# Minibinder design against a RimJ/RimL family N-acetyltransferase

Target, a RimJ/RimL family protein N-acetyltransferase from Alphaproteobacteria: MTLPHIETERLLLRPRTLDDLESCLAMDRDPEVTKFVDGPWDEPDEHRAFILERMRSDYPDGLGYWTVTKLRQPDCFLGWILLLPYHWFENEVEIGWRFAKANWGQGYATEAAASALDHAVYSLGLNKIVADIHPENFASQKVAEKIGLIPVDNRQIDGMNMVSYQMPHSV

Starting design, a 74-residue minibinder: MEEWFDKITEEEKERVREILKRKFGEEYADRLIETLGGDVELFGRLYWLANQADTGVSLERVREQFEELLEEVR

The site included a target helix bearing Ala114, Leu117, Asp118 and Tyr122, the stretch from Lys146 to Ile150, and the loop around Pro168. The binder met it mainly through helix 4, the following loop and helix 5. All structures and binding effects described here were computed, not observed experimentally.

## 1. N51L

Asn51, in binder helix 4, lay against target Lys146 and Gly148. With N51L, predicted affinity decreased. Leucine only grazed those residues, the binder shifted, and its Tyr47 left target Gly148 and Ile150. A branched, nonpolar side chain may have fitted this spot poorly.

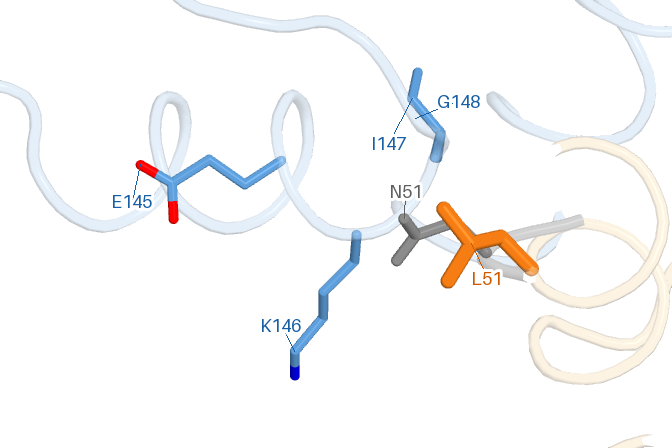
N51L near target Lys146 and Gly148, with the old side chain gray, the new one orange and target residues blue. Here and below, any dashes link polar atoms that lie close in one sampled model; the text goes by what most predictions agree on, which may be fewer bonds.

## 2. W4L

Trp4, in binder helix 1, rested on target Ile150. W4L was computed to be strongly unfavorable. No reliable binding arrangement emerged, suggesting that the broad indole ring provided packing that leucine could not.

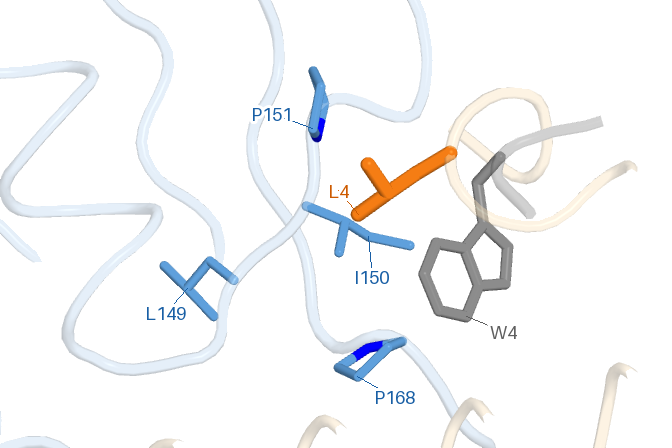
W4L overlaid on the earlier pose, near target Ile150 and Pro168.

## 3. V57F

Val57, in the binder loop after helix 4, touched target Ala114 and Asp118. Predicted affinity decreased with V57F. Phenylalanine kept Asp118 but lost Ala114, probably because its ring could not sit as close to the target helix.

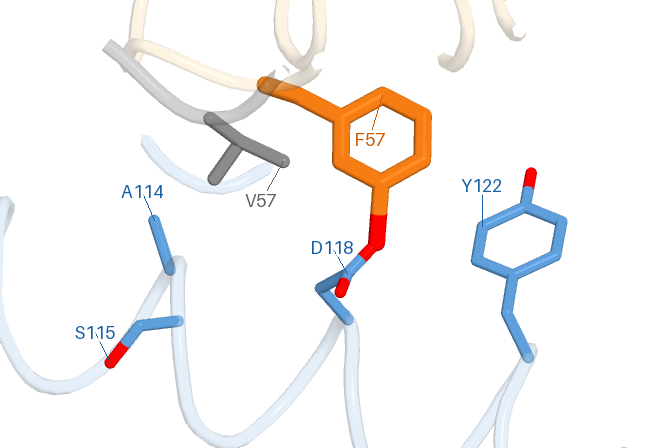
V57F with target Ala114 and Asp118.

## 4. W48F

Binder Trp48, in helix 4, contacted target Leu117, Val121, Gly148, Met167 and Pro168, and hydrogen-bonded to Tyr122. W48F was computed to be favorable and became the working design. Phenylalanine retained that packing and lay against Tyr122 without the hydrogen bond. Binder Gln52 gained a hydrogen bond to the target Ala114 backbone, and binder Glu41 one to target Ser170. The smaller ring may have let the helix settle better on this largely hydrophobic patch.

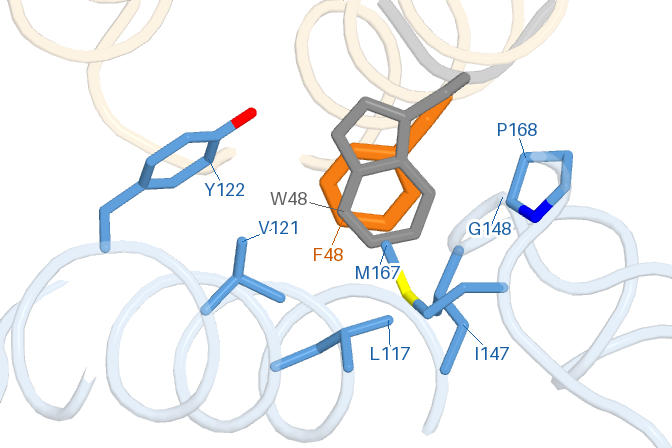
W48F among target Leu117, Val121, Tyr122, Met167 and Pro168.

## 5. Q52F

Gln52, in binder helix 4, hydrogen-bonded to the backbone of target Ala114 and Ile147. Q52F brought a large decrease in predicted affinity. The ring touched target Ala114, Leu117 and Asp118, but this packing apparently could not replace the amide's hydrogen bonds.

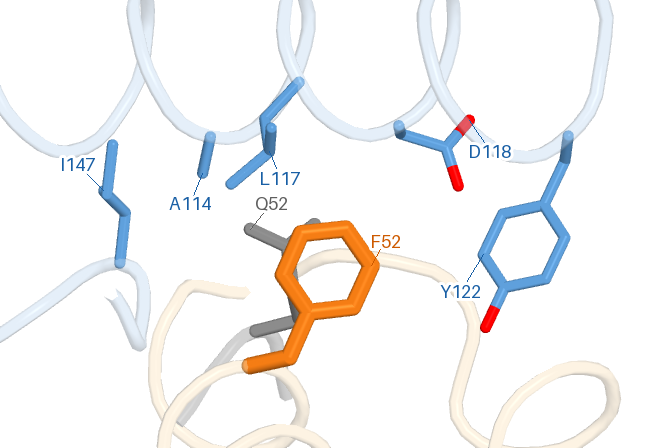
Q52F with target Ala114, Leu117, Asp118 and Ile147.

## 6. N51L

N51L was tried again, now alongside Phe48, where binder Asn51 touched only target Gly148. The change was computed to be strongly unfavorable. The binder had no dependable placement, reinforcing the inference that asparagine suited this position better.

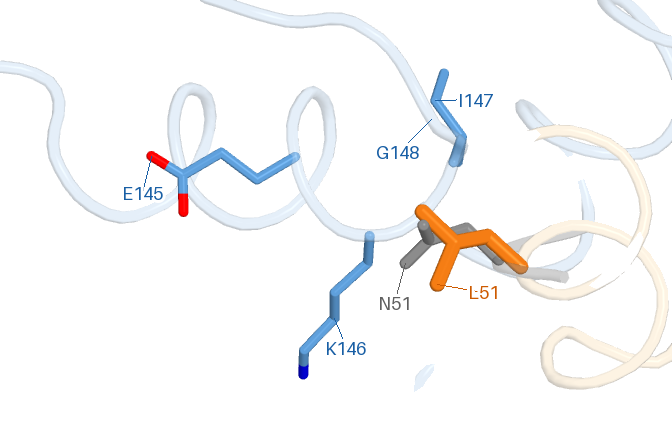
N51L beside target Lys146 and Gly148.

## 7. L49Y

Leu49, in binder helix 4, leaned on target Tyr122. L49Y decreased predicted affinity. Tyrosine merely brushed target Tyr122 and Val171, and binder Gln52 lost its hold on target Ala114. Leucine's compact, nonpolar shape probably matched the Tyr122 ring better.

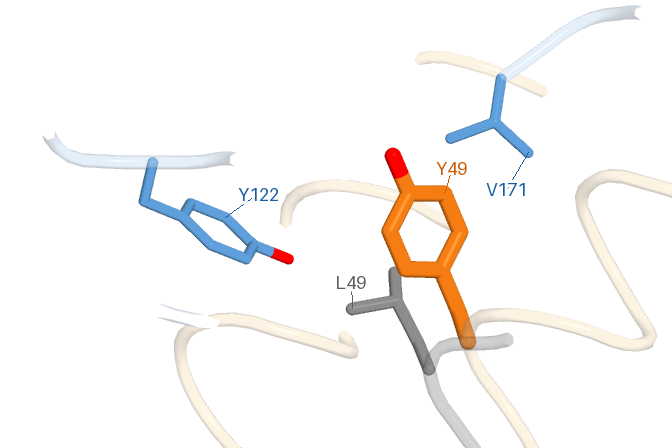
L49Y with target Tyr122 and Val171.

## 8. Q65R

Gln65, in binder helix 5, also lay against target Tyr122. Predicted affinity increased with Q65R, which joined W48F in the working design. Arginine kept that contact and added a salt bridge to target Asp118, already paired with binder Arg61. Its length and positive charge likely suited an acid next to an aromatic ring.

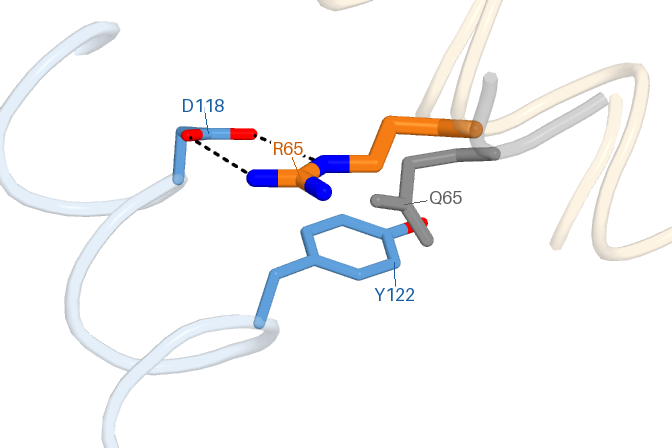
Q65R with target Asp118 and Tyr122.

## 9. F48L

Binder Phe48 now covered target Leu117, Gly148, Met167 and Pro168. F48L was computed to be unfavorable. Leucine lost Leu117 and Met167, and binder Gln52 lost its hydrogen bond to target Ile147. Phenylalanine seemed the best fit, filling more of the patch than leucine without tryptophan's bulk.

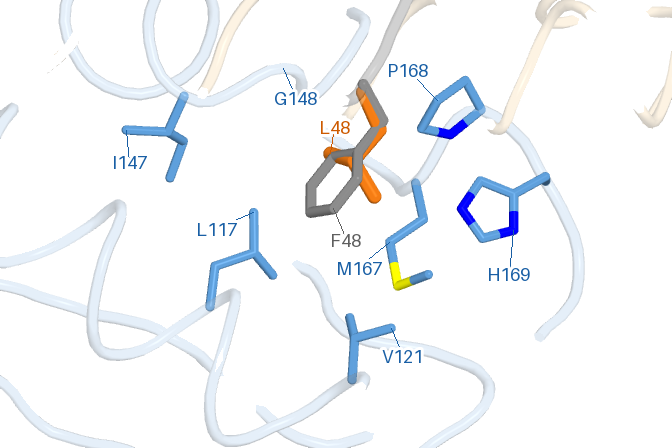
F48L among target Leu117, Gly148, Met167 and Pro168.

## 10. Y47D

Tyr47, in binder helix 4, spanned target Gly148, Ile150 and Pro168. Predicted affinity decreased sharply with Y47D. The complex could not be modelled with confidence, plausibly because a short, charged side chain had replaced a ring on a nonpolar surface.

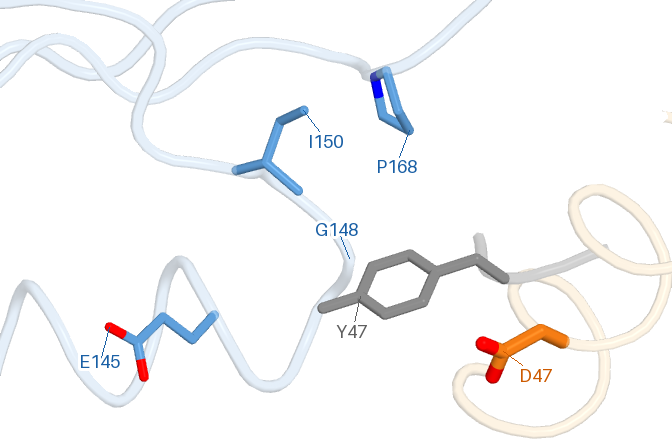
Y47D near target Gly148, Ile150 and Pro168.

## 11. M1L

Met1, at the binder's N-terminus, made only glancing contact with target Pro151, Val152 and Asp153. M1L left predicted affinity essentially unchanged and was not kept. Leucine rested on target Pro168 and His169, while binder Tyr47 lost target Gly148. The terminus may have been too mobile to matter much.

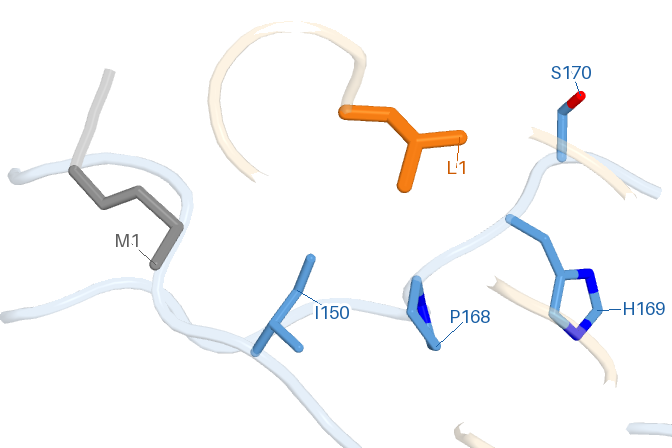
M1L with the old binder overlaid on the new pose, near target Pro168 and His169.

## 12. T55Y

Thr55, in the binder loop after helix 4, sat on target Thr110 and Ala114. T55Y was computed to be unfavorable. Tyrosine traded Ala114 for Lys146, and hydrogen bonds from binder Gln52 to target Ala114 and binder Gly56 to target Glu9 disappeared. The larger side chain likely displaced the loop.

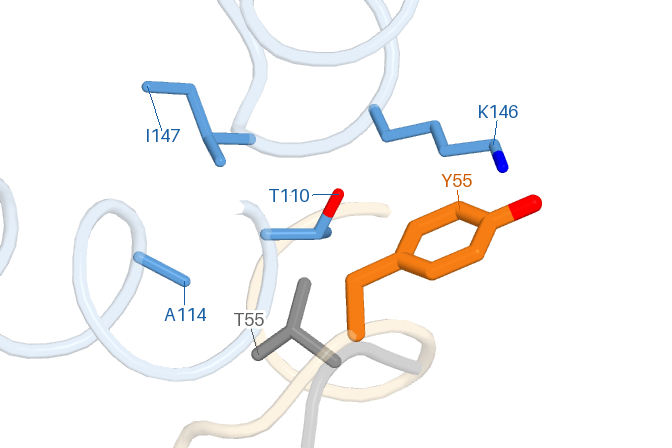
T55Y with target Thr110, Ala114 and Lys146.

## 13. G44N

Gly44, in binder helix 4, scarcely reached target Pro168. With G44N came a steep decrease in predicted affinity. Asparagine contacted Pro168, but binder Tyr47 lost target Gly148 and Pro168, and binder Arg45 lost target His169. Adding a side chain probably held the helix away.

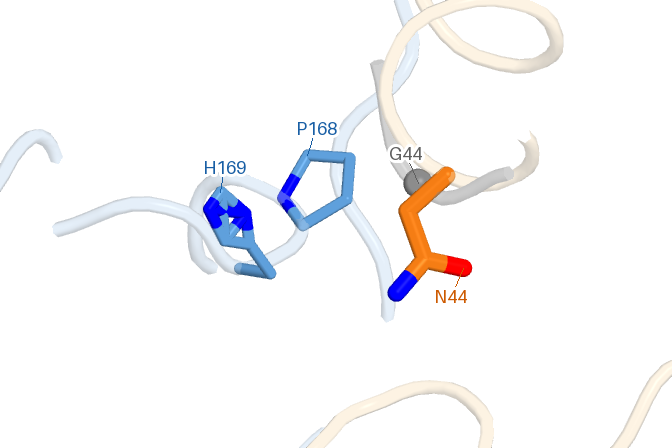
G44N beside target Pro168 and His169.

## 14. G56N

Binder loop residue Gly56 formed a backbone-to-backbone hydrogen bond with target Glu9. G56N was computed to be highly unfavorable. Asparagine touched target Glu111 instead, and binder Gln52 lost its bond to target Ala114. Glycine's small size or backbone flexibility may have enabled the close approach.

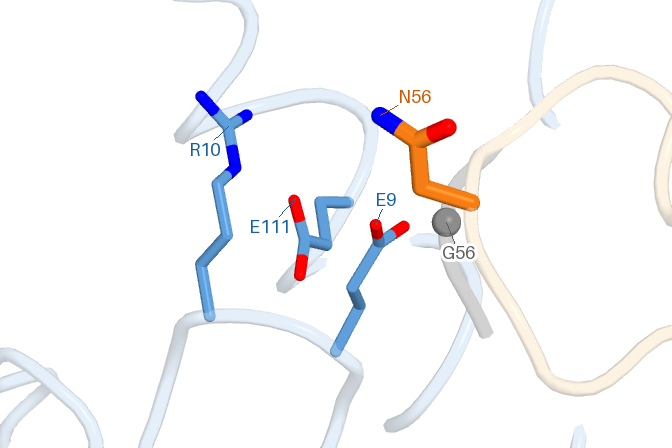
G56N with target Glu9 and Glu111.

## 15. L49K

Binder Leu49, still against target Tyr122, was next changed to lysine. L49K greatly decreased predicted affinity. No trustworthy pose remained to explain this, though together with L49Y it suggested a preference for a compact, nonpolar side chain.

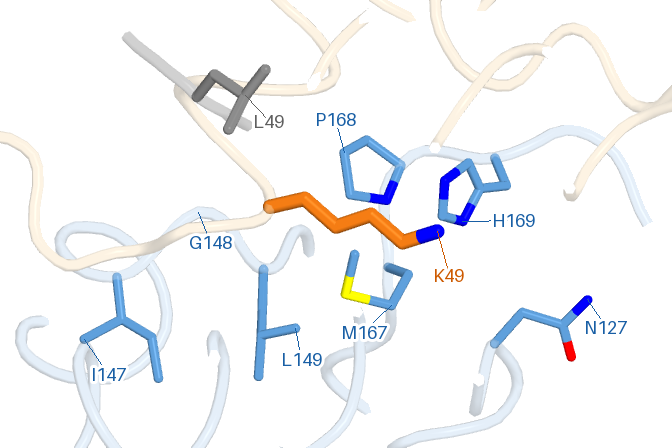
L49K overlaid on the earlier pose, with target Gly148, Met167 and Pro168.

## 16. S58K

Ser58, in the binder loop before helix 5, had no consistent target contact. S58K was computed to be favorable and entered the working design. Lysine lay along target Glu7 and Thr8 and formed a salt bridge with Glu7, apparently extending the interface to an acidic loop beyond serine's reach.

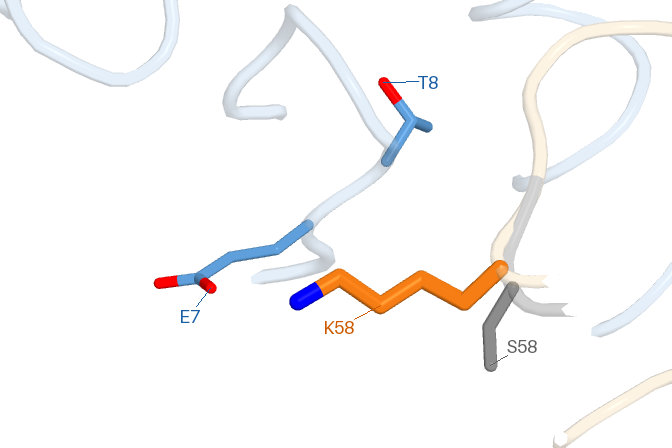
S58K with target Glu7 and Thr8.

## The final design

The best design combined W48F, Q65R and S58K. Its predicted affinity increased greatly over the starting design, and its interface was modelled with confidence.

Final sequence: MEEWFDKITEEEKERVREILKRKFGEEYADRLIETLGGDVELFGRLYFLANQADTGVKLERVRERFEELLEEVR

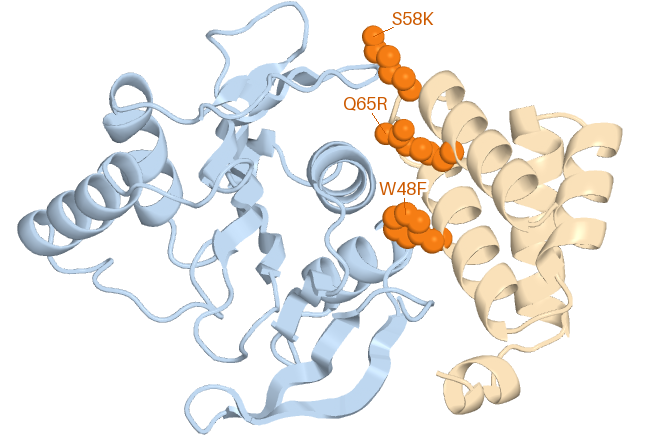
The final complex, with the target pale blue, the binder pale orange and the side chains changed by W48F, S58K and Q65R as orange spheres.

## What this target wants from a binder

The predictions favored an aromatic core: binder Phe48 on target Leu117, Gly148, Met167 and Pro168, with binder Trp4 and Tyr47 over target Ile150 and Pro168. Beside it, they favored leucine at binder position 49 against target Tyr122, asparagine at 51 by target Gly148, and glutamine at 52 to hydrogen-bond with the target backbone.

Close approaches were predicted to suit small binder residues: Gly44, Thr55, Gly56 and Val57. Long, positive side chains were favored opposite the target's acids, with binder Lys58 reaching Glu7 and binder Arg65 joining Arg61 at Asp118.

The predictions argued against enlarging those small residues, replacing core aromatics with leucine or aspartate, putting tyrosine or lysine at 49, and exchanging the amides at 51 and 52 for hydrophobic side chains.